Engineer: The target is a tail assembly protein, or possibly one domain of it: MNTFTVNGKEYKAKAFDFNLVCDLEDMGISLEQAGKKPMSMVRAYFGLCAEKGIKFAGKEMEAHIIGGGTFDDIMSAISDEMEKSDFFRSLKKKAETEDAENQTEAK

The starting design is a 72-residue minibinder: MSEELRRTLRALRDDGVVSEEQYREIRDYMEREGDPLDEFLLSMVGPEHAQGRAKNPPTLQRLLRRVRRYRQ

The predicted pose of the binder on its target:
Amino acid sequence: MNTFTVNGKEYKAKAFDFNLVCDLEDMGISLEQAGKKPMSMVRAYFGLCAEKGIKFAGKEMEAHIIGGGTFDDIMSAISDEMEKSDFFRSLKKKAETEDAENQTEAK
Amino acid sequence: MSEELRRTLRALRDDGVVSEEQYREIRDYMEREGDPLDEFLLSMVGPEHAQGRAKNPPTLQRLLRRVRRYRQ
Repeated sequence: MNTFTVNGKEYKAKAFDFNLVCDLEDMGISLEQAGKKPMSMVRAYFGLCAEKGIKFAGKEMEAHIIGGGTFDDIMSAISDEMEKSDFFRSLKKKAETEDAENQTEAK
Repeated sequence: MSEELRRTLRALRDDGVVSEEQYREIRDYMEREGDPLDEFLLSMVGPEHAQGRAKNPPTLQRLLRRVRRYRQ
């Protein structure tokens, strides 16, 4: 079971399925915006895992960092769940098709 | 990859966080294969480096592992 620690408490990492992606979008974080708003992505994901609002998640993340914690645990959890995701993997198959077309054009 | 991420990657090279070779590997990978996870990882390298004095930020190592898996 994939877990991470924030502010001295352990949480279960949520699977990166279609419903989680939709929940993140409802909170204002599309997948494409995760790279532009990485702190908001971390806060939103943690809030969903804790089953609490973004204000709780933000306060706990802040206390975690102030108390000497790092982003390593939650970043590891997010990364692992995205890599395991059948949904996310399906999006990658489309990118591979485009890469093959791009190689043909380069010739 | 967005102009913000290109600027981020250049800054990481200029600050010595990534080598010139690592910079080129990541750049080339991000332009062809980069997915939302890769962009998220790259965007977090700077914040992690600023917090720690770690020689090899963990998120950078995760990104490099993905880049090198693609090359091989």

Where do they meet?

Analyst: The binder's third helix lies on a largely nonpolar target surface that includes Pro38, Met39, Phe71, Met75 and Phe88. Its fourth helix runs past the target's Asp72, Ser79 and Glu83. All structures and binding outcomes here are computed estimates, and none has been measured.

Engineer: The first trial is Glu48Met, in the third helix, where the glutamate rests against the target's Phe71. What's the verdict?

Analyst: Favourable: predicted binding improves greatly, making this the best design so far. Methionine touches the target's Phe71, Asp72 and Met75. It probably helps to replace a negative charge with a greasy chain beside an aromatic ring and an acid.

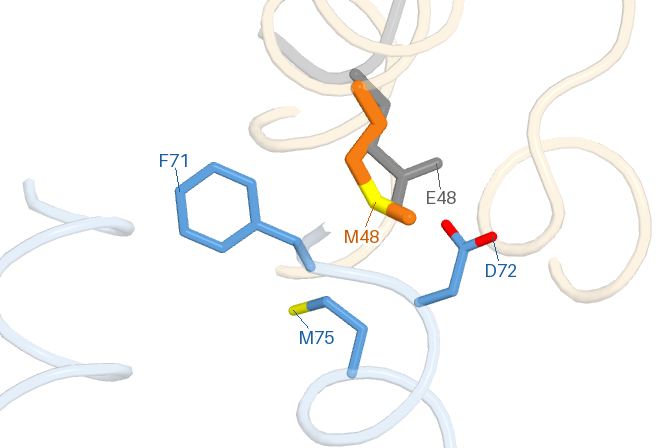
Glu48Met beside the target's Phe71, Asp72 and Met75, with the old side chain gray, the new one orange and target residues blue. Each close-up shows one of several predicted models, with close polar atoms joined by dashes; some don't hold up in repeat predictions, and the text doesn't count them.

Engineer: Suppose we add Pro36Ile, Ser43Ala, Met48Tyr and Gln51Glu. On the target, Pro36 touches Leu31 and Phe88, Ser43 meets Gly35 and Pro38, and Met48 and Gln51 flank Phe71. Would the binder be poorer?

Analyst: Yes, it is predicted to be poorer, so we drop them. Tyr48 gains hydrogen bonds but leaves the target's Met75, Ile36 leaves its Phe88, and Glu51 loses the glutamine's bonds to its backbone. Any of these could contribute.

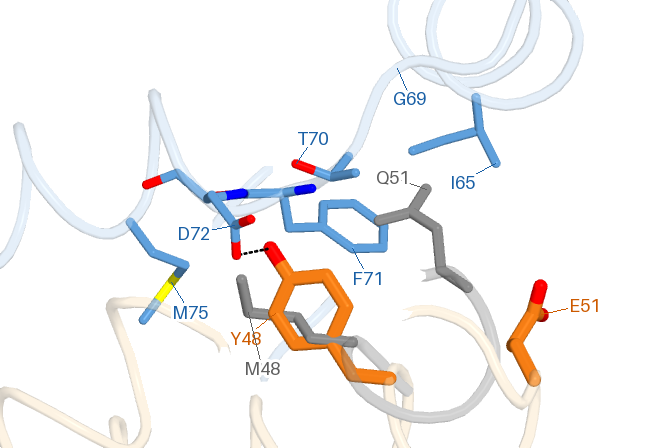
Met48Tyr and Gln51Glu near the target's Gly69, Phe71, Asp72 and Met75.

Engineer: Next are Glu4Tyr, Asp28Glu, Pro47Val and Pro57Ser. Only Pro47 has a steady target contact, with Met39. True or false: these weaken binding.

Analyst: False, modelled binding is stronger, and all are kept. Val47 spans the target's Met39 and Phe71, while the others make little or no contact. Valine may fill that nonpolar patch better, though its effect isn't isolated.

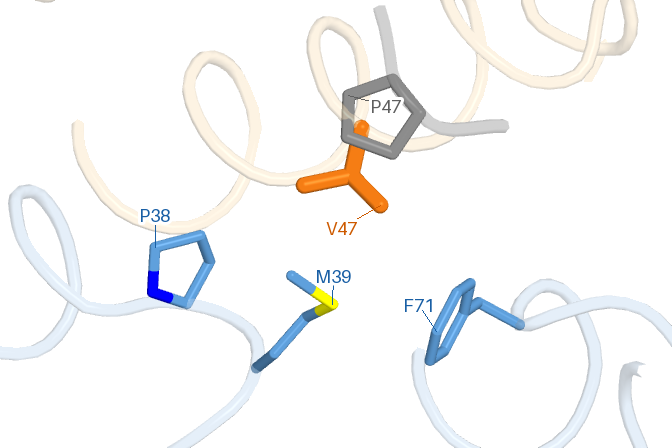
Pro47Val with the target's Pro38, Met39 and Phe71.

Engineer: Thr8 has no steady contact, and Met48 now touches the target's Phe71 and Asp72. Do Thr8Lys and Met48Leu weaken or strengthen binding?

Analyst: They strengthen predicted binding, giving a new best design so far. Leu48 stays on the target's Phe71, and the binder's Ser57 and Thr59 gain hydrogen bonds to its Asp72. Leucine may let those neighbours settle, but a role for Lys8, still out of contact, can't be excluded.

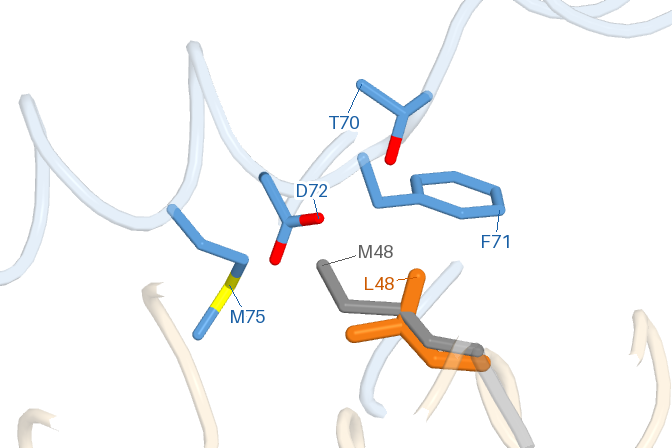
Met48Leu with the target's Thr70, Phe71, Asp72 and Met75.

Engineer: Tyr70, in the fourth helix, just grazes the target's Lys107. Is Tyr70Trp a gain or a loss?

Analyst: Seemingly a loss in the model, so tyrosine stays. Tryptophan finds no steady partner, and the hydrogen bonds to the target's Asp72 vanish. Local contacts don't explain that distant effect.

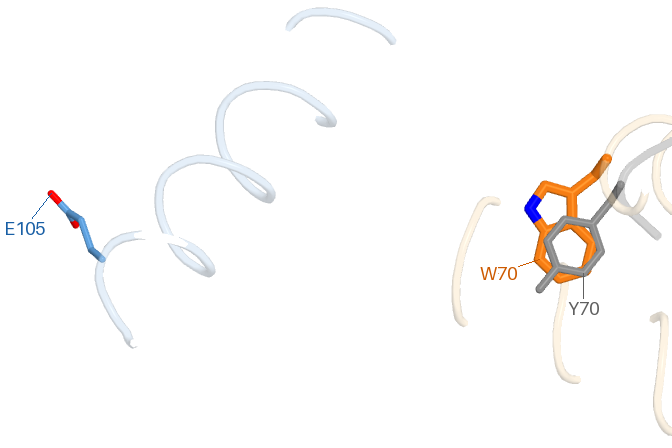
Tyr70Trp near the target's Glu105.

Engineer: Thr59 hydrogen-bonds to the target's Asp72 and touches its Met75, while the binder's Gln72 has no partner. With Thr59Val and Gln72Arg, would binding suffer?

Analyst: Yes, it is expected to suffer, and neither is kept. Val59 retains the Met75 contact but loses the bonds to Asp72, and Arg72 stays unengaged. The missing threonine hydroxyl is the likelier cause.

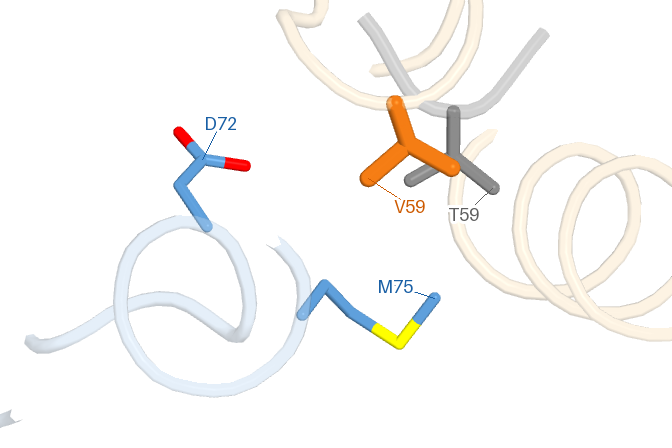
Thr59Val beside the target's Asp72 and Met75.

Engineer: Take that pair again, with Val47Ile and Leu48Arg, where both old residues lean on the target's Phe71. What's the verdict?

Analyst: Unfavourable, with far weaker predicted binding. The binder can't be placed reliably, so there are no contacts to read. Arginine may suit the nonpolar patch badly, or isoleucine may crowd it.

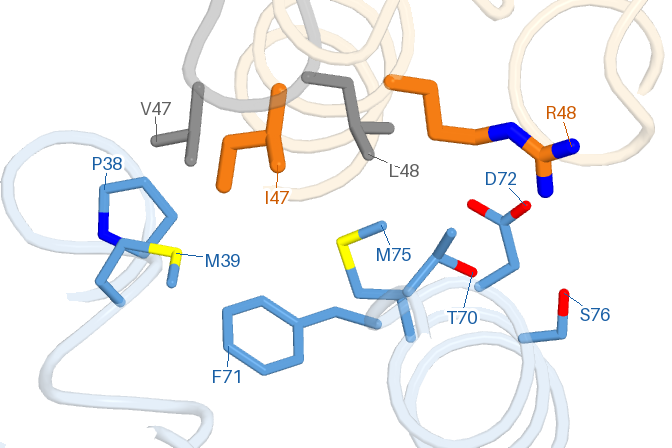
Val47Ile and Leu48Arg near the target's Met39, Phe71, Asp72 and Met75.

Engineer: Suppose we make Arg32Trp, Gln51Tyr, Ser57Asn and Arg71Asn. Gln51 touches the target's Phe71, Ser57 bonds to its Asp72, and the arginines lack steady contacts. A poorer binder?

Analyst: Yes, much poorer by prediction. Asn57 keeps the bond, but Tyr51 leaves the target, and the binder's Pro36 and Leu37 lose the target's Phe88. The cause can't be pinned on one substitution.

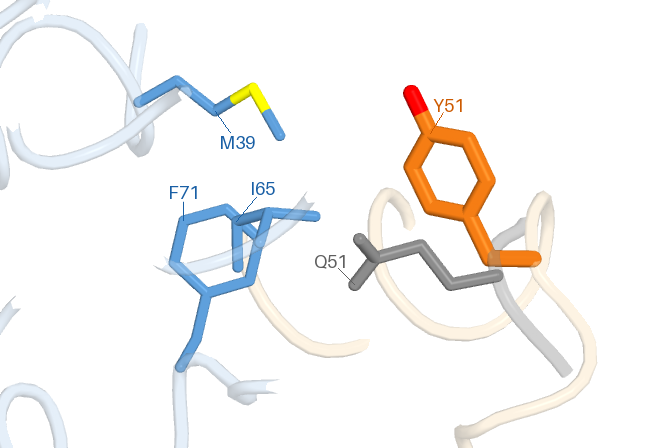
Gln51Tyr near the target's Met39, Ile65 and Phe71.

Engineer: Now Phe40Val, Ser43Phe, Thr59His and Arg66Asn. On the target, Phe40 nestles among Ala34, Pro38, Met41, Val42, Met75 and Ile78. Ser43 bonds to the Gly35 backbone, Thr59 to Asp72, and Arg66 pairs with Glu83. True or false: binding weakens.

Analyst: True, predicted binding falls sharply, with no trustworthy placement. Valine could leave the pocket underfilled, phenylalanine could clash where serine fitted, and the polar links may go too.

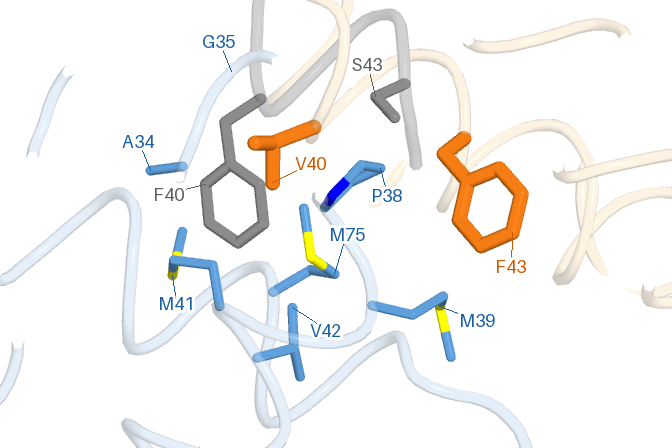
Phe40Val and Ser43Phe near the target's Ala34, Gly35, Pro38, Val42 and Met75.

Engineer: Pro36 touches the target's Leu31 and Phe88, and Arg53, in a loop, bonds to its backbone at Gly68 and Gly69. Do Pro36Ala and Arg53Leu weaken or strengthen binding?

Analyst: Neither; predicted binding is about steady, and we keep the existing design. Ala36 still reaches the target's Phe88, while Leu53 has no partner. The lost contacts seem dispensable, at least in this combination.

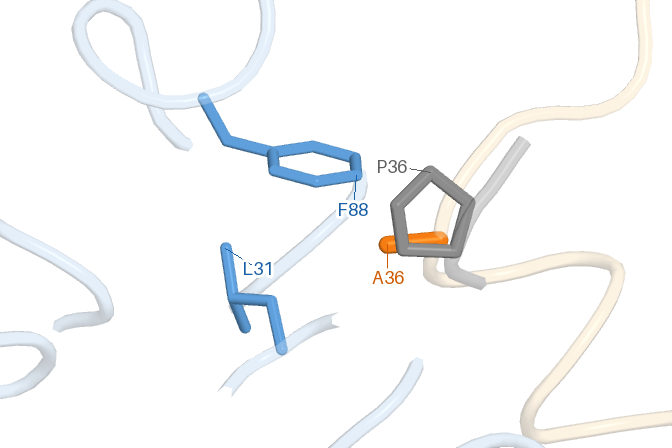
Pro36Ala with the target's Leu31 and Phe88.

Engineer: Leu37 sits against the target's Ser79, Met82, Glu83 and Phe88, and Val47 against its Met39 and Phe71. Are Leu37Glu and Val47Ile a gain or a loss?

Analyst: Seemingly a large loss, with no dependable modelled complex. Glutamate would put a negative charge among nonpolar groups and beside the target's Glu83. Isoleucine may share the blame.

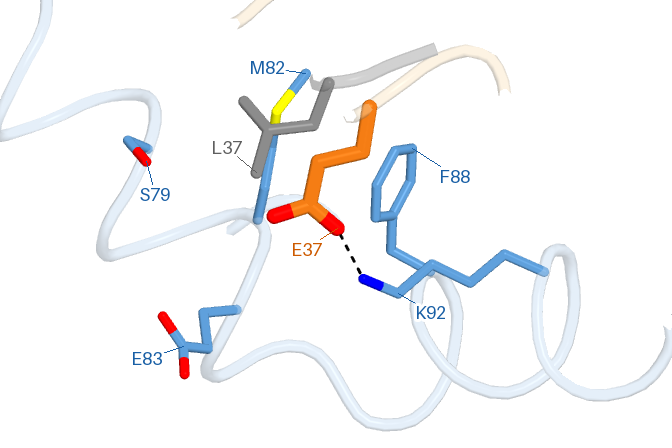
Leu37Glu among the target's Ser79, Met82, Glu83, Phe88 and Lys92.

Engineer: Lys8Thr, Val47Pro, Leu48Glu and Ser57Pro restore starting residues. Lys8 is out of contact, Val47 and Leu48 touch the target's Phe71, and Ser57 bonds to its Asp72. Would binding suffer?

Analyst: Yes, predicted binding suffers greatly. Pro47 touches only the target's Met39, Pro57 can't donate the hydrogen bond, and Glu48 lies close to the like-charged Asp72. That fits the first trial's suggestion that an acid is unwelcome there.

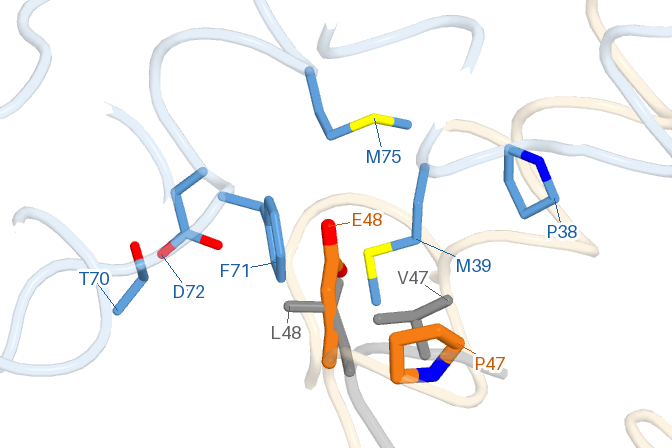
Leu48Glu and Val47Pro near the target's Met39, Phe71 and Asp72.

Engineer: Met44 lies against the target's Pro38, Phe71 and Met75. What's the verdict on Met44Trp?

Analyst: Unfavourable, with weaker predicted binding. Tryptophan also reaches the target's Met39 and Val42, but the binder's Val47 and Leu48 lose Phe71. The bulky ring probably disturbs its neighbours' fit, so a wider reach needn't help.

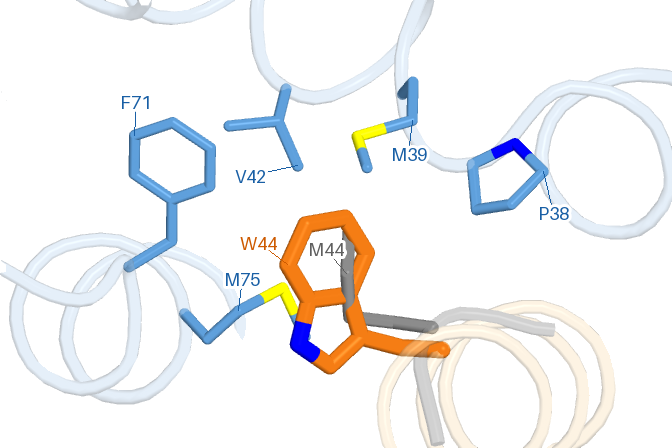
Met44Trp among the target's Pro38, Met39, Val42, Phe71 and Met75.

Engineer: Arg62, in the fourth helix, touches the target's Ser79 and forms salt bridges with its Asp80 and Glu83. Suppose it becomes Arg62His. A poorer binder?

Analyst: Yes, far poorer in the model. Histidine hydrogen-bonds to Ser79 and Glu83, but both salt bridges go. Shorter and mostly uncharged, it probably can't stand in for arginine against these acids.

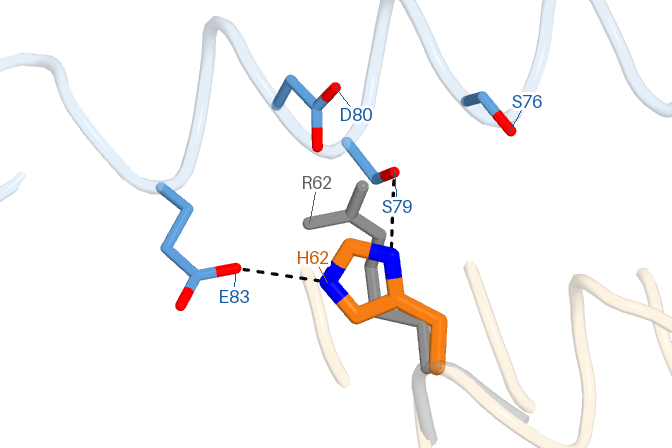
Arg62His with the target's Ser76, Ser79, Asp80 and Glu83.

Engineer: The binder's last residue has no steady contact. True or false: Gln72Ser weakens binding.

Analyst: False; predicted binding barely shifts, and we retain glutamine. Serine is equally unengaged, so this end probably contributes little.

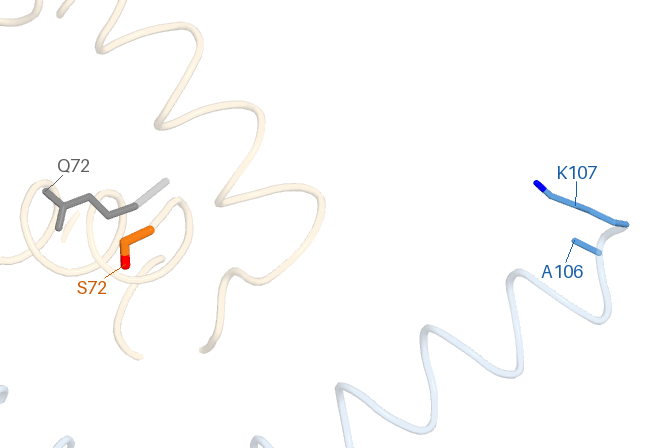
Gln72Ser near the target's Ala106 and Lys107.

Engineer: Back to Leu37, against the target's Met82 and Phe88 and beside its Glu83. Does Leu37Arg weaken or strengthen binding?

Analyst: It greatly weakens predicted binding, leaving no reliable placement. Although arginine could in principle pair with Glu83, this result and the glutamate trial suggest that the spot needs a nonpolar side chain.

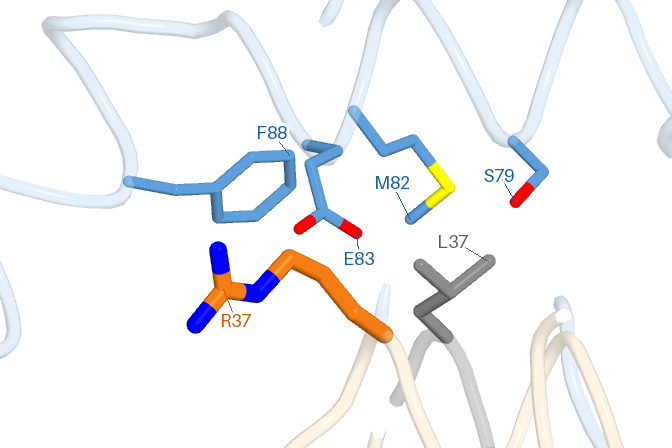
Leu37Arg among the target's Ser79, Met82, Glu83 and Phe88.

Engineer: Asp35, in a loop, pairs with the target's Lys92, and Arg62 with its Asp80 and Glu83. Are Asp35Asn and Arg62Val a gain or a loss?

Analyst: Seemingly a large loss, and the modelled binder shifts position. Val62 still touches the target's Ser79 and Glu83, while Asn35 only brushes its Phe88. Losing both charges probably removes anchors, though only position 62 has a trial of its own.

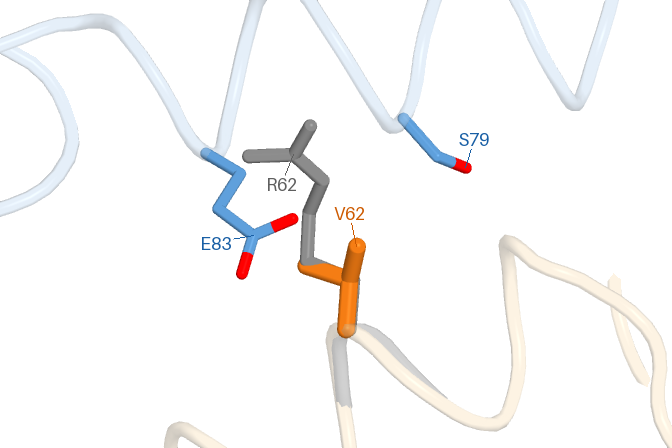
Arg62Val beside the target's Ser79 and Glu83, with the old binder laid onto the new pose.

Engineer: Which design is best overall?

Analyst: The one from the fourth trial, carrying Glu4Tyr, Thr8Lys, Asp28Glu, Pro47Val, Glu48Leu and Pro57Ser. It is predicted to bind far better than the start: MSEYLRRKLRALRDDGVVSEEQYREIREYMEREGDPLDEFLLSMVGVLHAQGRAKNSPTLQRLLRRVRRYRQ

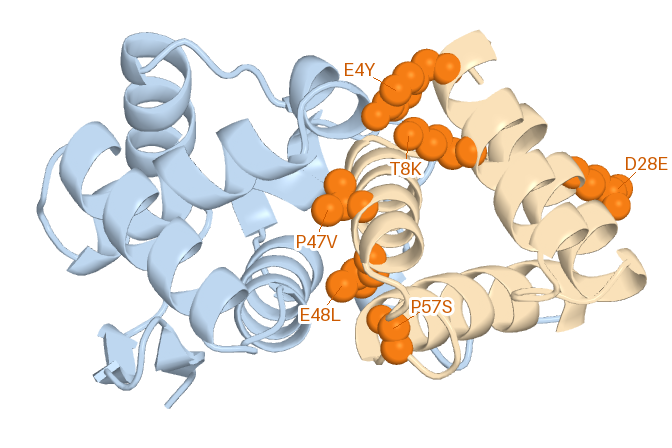
The final complex, with the target pale blue, the binder pale orange and side chains that differ from the start as orange spheres.

Engineer: What does this target want from a binder?

Analyst: The predictions favour a nonpolar face on the third helix: Leu37 against the target's Met82 and Phe88, Phe40 in its pocket by Val42 and Ile78, and Met44, Val47 and Leu48 around its Phe71. A small Ser43 fits beside its Gly35. Around that core they favour Arg62 against the target's Asp80 and Glu83, with weaker evidence for hydroxyls at 57 and 59 facing its Asp72, and for the salt bridges of the binder's Asp35 and Arg66. They argue against charges at binder positions 37 and 48, tryptophan at 44 or 70, and giving up the long, positive side chain at 62.